# Mutating a minibinder against a cystatin domain-containing protein

The target was a cystatin domain-containing protein with this sequence: VHGPTTEMMCGASPAKQLTMAEIQAIADKVKSPLEEKENKKFPVFNAVEFKSQGVAGRTFFIKVQMDDDFVHIQVFESLPQENKPVALTSYQIRKGRQDEVTCF

The starting design was a 68-residue minibinder: QRLRSNRRIIVPEGEGVEVTDENREEVLRRLRRLAETTGGADGRMYRELYRNFKRSFERWLRRRRAAQ

In silico complex, binder last:
């Protein structure tokens, strides 16, 4: 078992301290990288649900509504003093309205 | 029915790698190596990505075993 580093629980983030506007801003920062990877534009790109995990750096899992379907994105945010842009680290395409976001 | 979820992992060479049943183990090994050899903020990022993918890989193995 590892020392003081503990397993981070998915969904343990205090949702009341983060607004959907803040989550939308995070999603917007990785929109262009995602468009590039998928070779298409997303005129509709609305964050509708999220989960997070992590203590020393945060990972966000965001359900994003697009024109006809949903994408779930995984975004890593470094510590503020590290001055690094957020990073798109993984994503799942062709998700449906009933697919709840998970810490994938 | 809609297509099953298609997952991509962003690796250091800047490419998104589509995760398949054939490459899941290789993707896991690649992420492990990145997590073990990369320092700083990028290292923390890869450790998080590795941990999440390993959990997903273990779930996938359980589903595969249950289907047999």
């Amino acid at each position: 078992v590892h020392g003081p580093t503990t397993e981070m629980m998915c969904g343990a983030s205090p949702a009341k301290q983060l607004t959907m506007a803040e989550i939308q801003a995070i999603a917007d920062k990785v929109k262009s990288p995602l468009e590039e990877k998928e070779n298409k534009k997303f005129p509709v790109f609305n964050a509708v649900e999220f989960k997070s995990q992590g203590v020393a750096g945060r990972t966000f899992f965001i359900k994003v509504q697009m024109d006809d379907d949903f994408v779930h994105i995984q975004v890593f945010e470094s510590l503020p003093q590290e001055n690094k842009p957020v990073a798109l680290t993984s994503y799942q395409i062709r998700k449906g309205r009933q697919d709840e976001v998970t810490c994938f | 029915q809609r297509l099953r979820s298609n997952r991509r992992i962003i690796v250091p060479e800047g490419e998104g790698v589509e995760v398949t049943d054939e490459n899941r183990e290789e993707v896991l090994r690649r992420l492990r190596r990145l997590a073990e050899t990369t320092g700083g903020a990028d290292g923390r990022m890869y450790r998080e990505l590795y941990r999440n993918f390993k959990r997903s890989f273990e779930r996938w193995l359980r589903r595969r075993r249950a289907a047999q």

The binder's first strand paired with a target strand, with N6, R8 and I10 making backbone hydrogen bonds to target I93, Y91 and T89, respectively. Its second helix laid M45, E48 and L49 over target F76 and T89, while binder D42 and R44 formed salt bridges with target K84 and E82.

All structures and binding changes described here were computed, not measured. Each mutant was built on and compared with the best design so far, called the baseline.

1. R7T with L49Y reduced predicted binding. Binder T7 gained a hydrogen bond to target Q92 but lost arginine's packing against F104. Binder Y49 kept leucine's contact with target T89, hydrogen-bonded to its backbone and reached S90. Lost packing or the bulkier ring may have outweighed the new bonds, and neither mutation was kept.

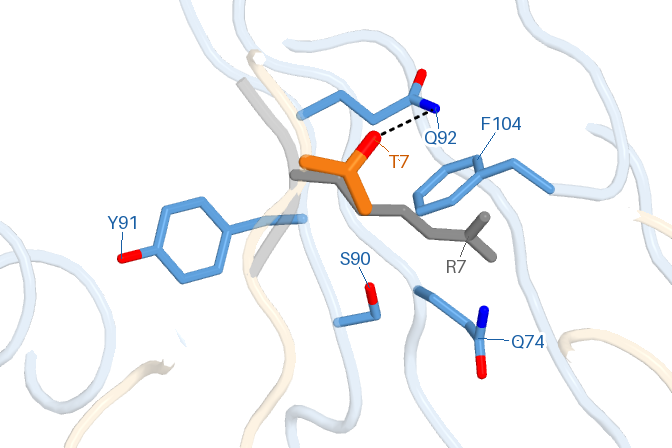
R7T is shown with the old side chain in gray, the new one in orange, and target residues including Q92 and F104 in blue. Only one of the repeated predictions is pictured each time, with dashes for its possible hydrogen bonds; the text goes by what most predictions agree on, which may be fewer bonds.

2. R7F, G16D and N52T were computed to be strongly unfavorable, and the baseline stood. Binder R7 had rested against target Q92 and F104, G16 had grazed K37, and N52 had hydrogen-bonded to Q53. The mutant could not be placed reliably, leaving the cause open.

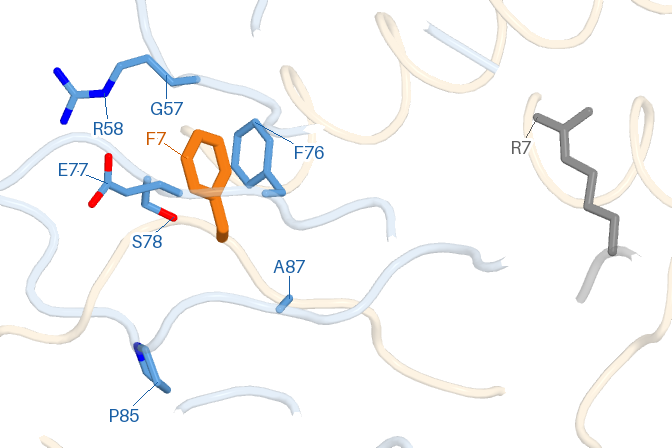
R7F is overlaid on the baseline's pose, with target residues including R58, F76 and S78.

3. With S5L and R51L, predicted affinity decreased sharply, and both were dropped. Binder S5 had touched target K95, while R51 had only brushed target M8 and Q53. These modest contacts did not explain so large a loss, and the mutant's position was uncertain.

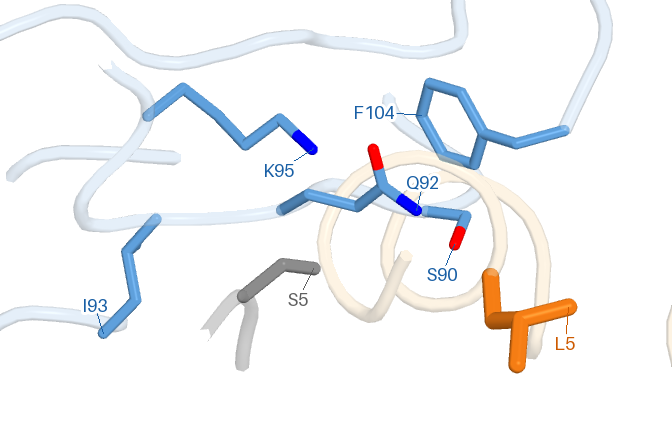
S5L is superimposed on the baseline's pose, with target I93, K95 and F104 among the residues drawn.

4. R8L plus M45R was expected to be a much weaker binder and was set aside. No dependable pose emerged, but leucine could not have preserved binder R8's salt bridge with target E38. M45R also put a charge where methionine had covered target F76 and T89. Either change could have been costly.

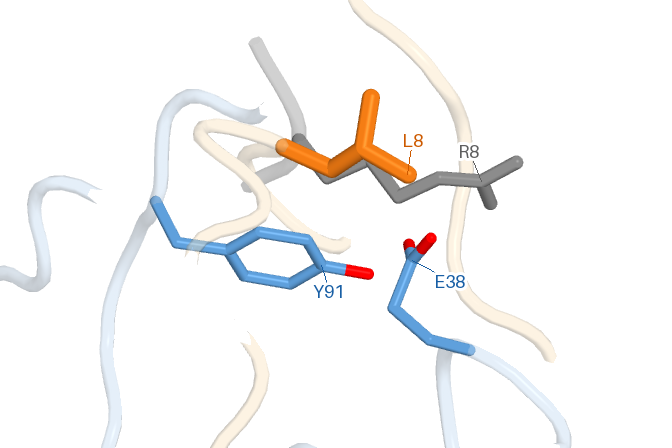
R8L is laid onto the baseline's pose beside target E38 and Y91.

5. S5M and E48A improved predicted binding and entered the baseline. Binder M5, in a loop, made less contact with target K95 than serine had. In the helix, A48 still packed against target F76, and R44 gained contact with target L79. Removing a charge beside an aromatic ring plausibly helped, though E48A was not tested alone.

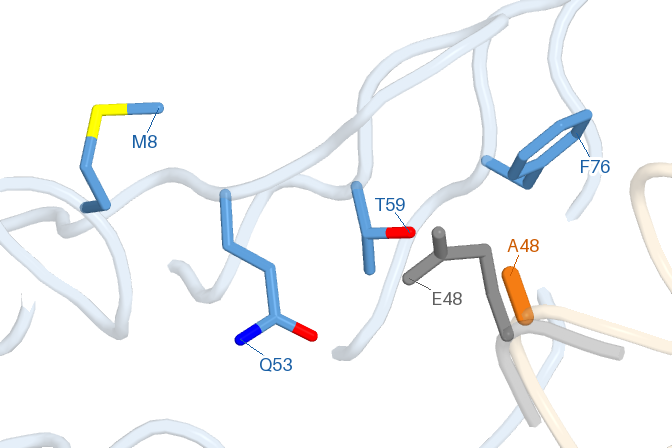
E48A is shown with target M8, Q53, T59 and F76.

6. M5S, N6S and I9V increased predicted affinity and were carried forward, restoring serine at position 5. Binder S6 kept the backbone pairing with target I93 and hydrogen-bonded to R94, as did the backbone of binder R4. Binder R8 lost a hydrogen bond to target Y91, although their backbones stayed paired. Positions 5 and 9 remained peripheral, so the bonds to target R94 offered a possible explanation.

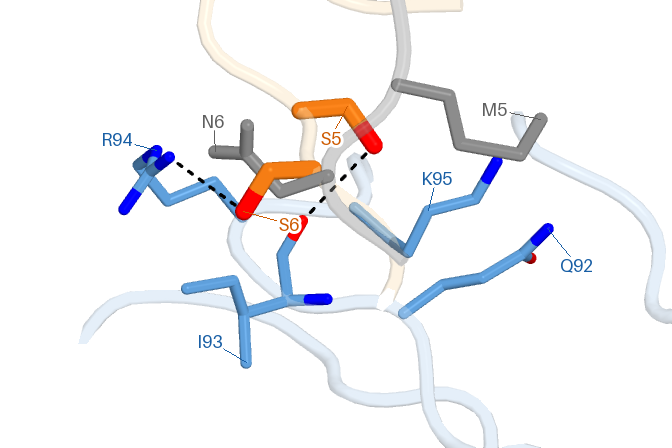
N6S and M5S appear with target Q92, I93, R94 and K95.

7. S6L, R8N and A41E made the modelled interface deteriorate severely and were discarded. The mutant had no trustworthy pose. It lacked the side chains that had bonded to target R94 and E38, and it carried an acid where binder A41 had touched target E82 and K84.

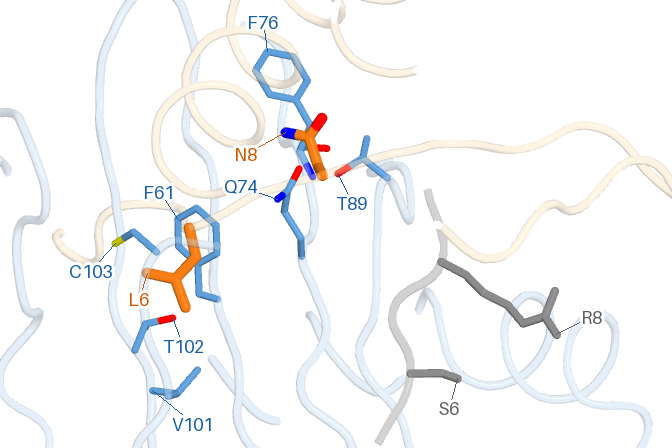
R8N and S6L are overlaid on the baseline's pose, with target residues including F61, F76 and T89.

8. L49M and F57Y left predicted binding essentially unchanged, so the baseline stayed. Binder M49 lay against target T89 just as leucine had, suggesting that either flexible, nonpolar side chain fitted. Farther along the helix, position 57 made no consistent target contact before or after.

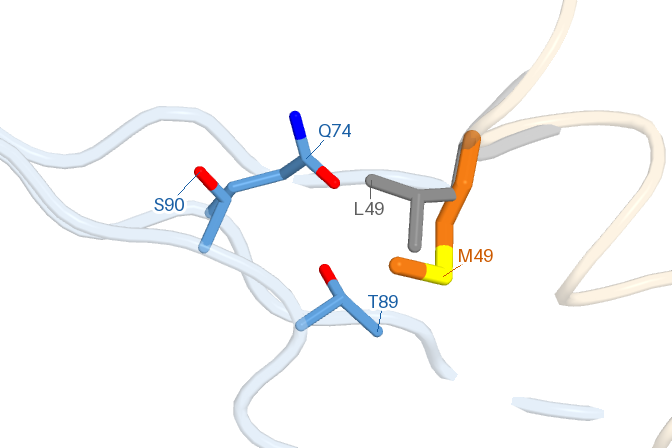
L49M is shown with target Q74, T89 and S90.

9. R2E, A41V and L49F were computed to be unfavorable and were not kept. Binder position 2 stayed off the interface, V41 retained target E82 and K84, and F49 spread from target T89 onto Q74 and S90. Meanwhile, binder R44 traded its packing against target A56 and L79 for a hydrogen bond to the A56 backbone. The extra bulk may have disturbed how the helix sat.

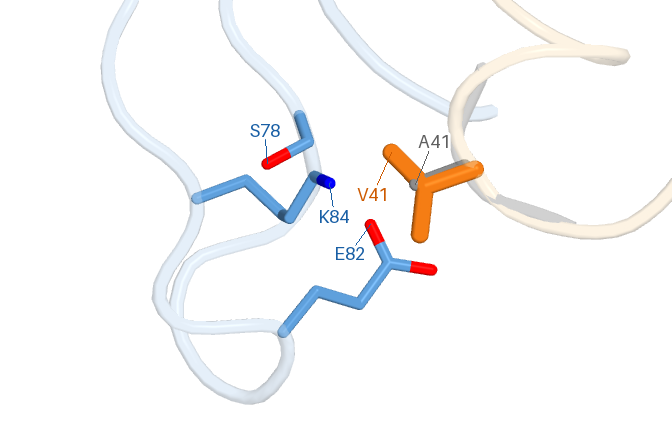
A41V appears with target S78, E82 and K84.

10. S6F with M45F greatly reduced predicted binding, leaving the baseline in place. Phenylalanine could not replace the hydroxyl of binder S6 near target R94, and a rigid ring may have suited target F76 and T89 less well than binder M45 did. Without a reliable pose, both explanations remained tentative.

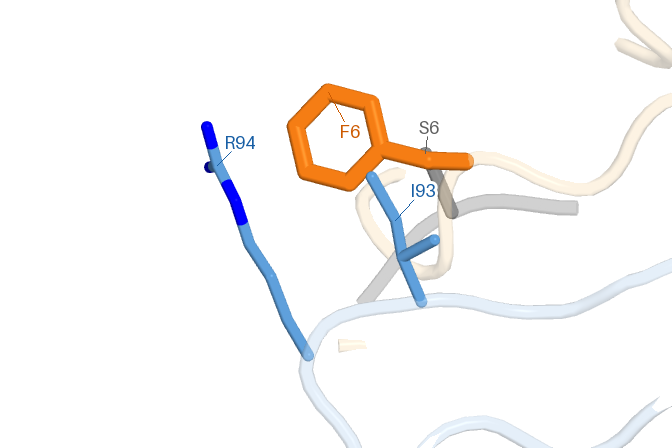
S6F is shown with target I93 and R94.

11. I10F, A41E and M45R were expected to give a far weaker binder and were dropped. Yet binder F10 kept isoleucine's contacts, E41 added a hydrogen bond to target S78, and R45 still lay over target F76 and T89, although binder R44 lost target L79. The contacts explained little, but the cost of burying new charges may have contributed.

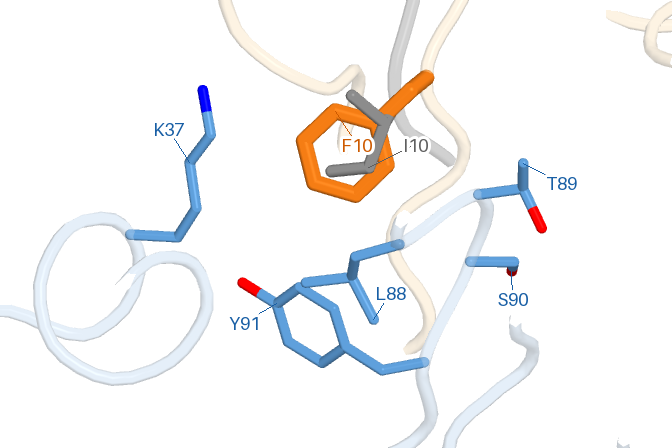
I10F is drawn with target residues including K37, L88, T89 and Y91.

12. With S6L, R8L and R51E, the modelled interface deteriorated badly, and the baseline held. The mutant's placement was unresolved. Its two strand leucines removed the polar partners of target R94 and E38, while R51E reversed a helix charge that had only skimmed target V55.

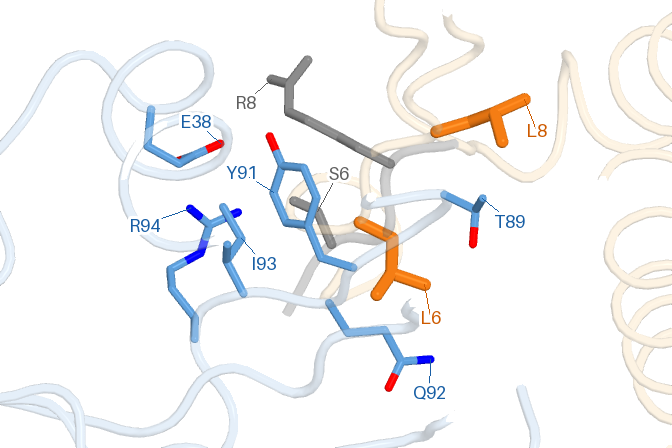
S6L and R8L are laid onto the baseline's pose, with target residues including E38, Y91 and R94.

13. R7Q and G16V were computed to be favorable and joined the baseline. Binder Q7 preserved arginine's packing against target Q92 and F104 while adding hydrogen bonds to S90 and Q92. On the binder's second strand, V16 packed against target K37, which glycine had scarcely reached. Either gain may have helped, even though binder R8 now sat near the like charge of target R94.

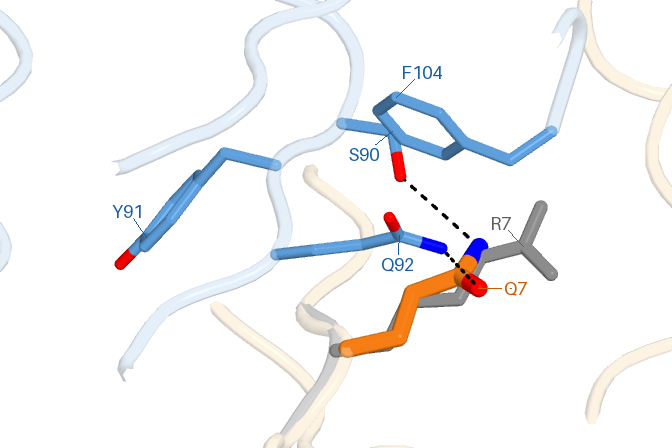
R7Q appears with target S90, Y91, Q92 and F104.

14. S5T, I10P and V16N decreased predicted affinity steeply and were rejected. No pose could be assigned with confidence. Proline lacks a backbone amide hydrogen and fits strands poorly, so it may have broken the pairing of binder position 10 with target T89. V16N also made the contact site for target K37 polar.

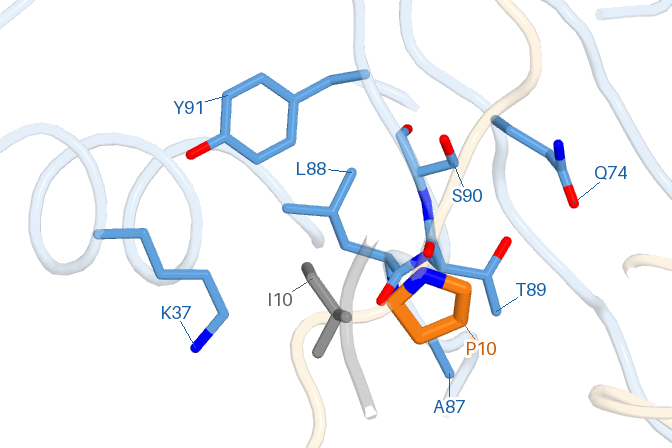
I10P is superimposed on the baseline's pose, with target residues including K37, L88 and T89.

15. I10D, N52Y and S56L were computed to be highly unfavorable, and none was kept. Although the binding mode was uncertain, aspartate seemed a poor substitute for binder I10 against target L88 and Y91. Tyrosine may also have been too large where binder N52 had met target Q53 and F61.

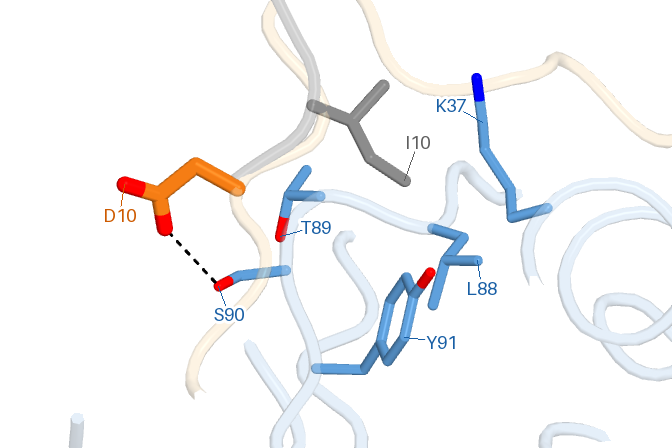
I10D is shown with target K37, L88, T89, S90 and Y91.

16. After R8L and S56V, predicted binding was much reduced, and the baseline remained. The mutant lacked a credible pose. Binder S56 had only grazed target C103 and F104, so losing the salt bridge to target E38 seemed the likelier cause. Every mutant that replaced R8 fared far worse, though each carried other mutations too.

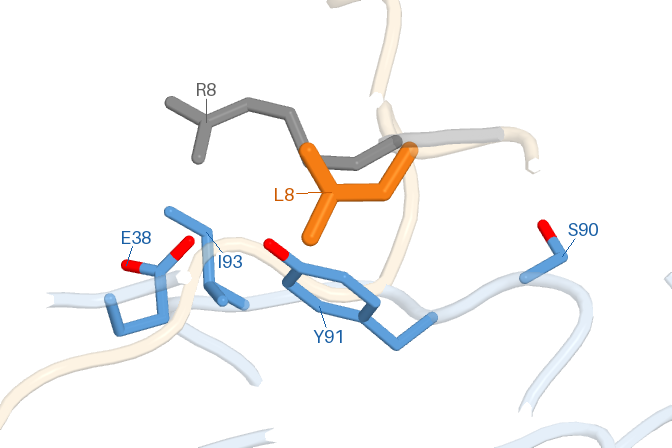
R8L is overlaid on the baseline's pose with target E38, S90, Y91 and I93.

The best design was mutant 13, which carried N6S, R7Q, I9V, G16V and E48A and was expected to be a much stronger binder than the start: QRLRSSQRVIVPEGEVVEVTDENREEVLRRLRRLAETTGGADGRMYRALYRNFKRSFERWLRRRRAAQ

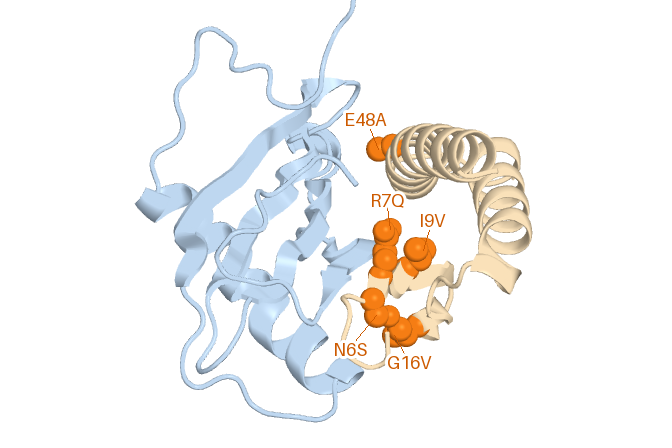
The final complex shows the target in pale blue and the binder in pale orange, with side chains that differ from the start as orange spheres.

Against this target, the predictions favored a binder strand paired with target T89, Y91 and I93. That strand did best with a small polar serine at 6, a glutamine at 7 that both packed and hydrogen-bonded, an arginine at 8 facing target E38, and a nonpolar isoleucine at 10. Nearby, valine at 16 covered target K37. On the binder's helix, they favored small alanines at 41 and 48 and flexible, nonpolar side chains at 45 and 49 over target F76 and T89. Around that patch, binder D42, R44 and N52 partnered target K84, E82 and Q53.

Because mutations always came in groups, each preference was an inference. With that caution, the predictions argued against replacing binder R8, I10 or N52, placing large hydrophobic residues at 6, adding charge at 41 or 45, and introducing aromatic rings at 45 or 49.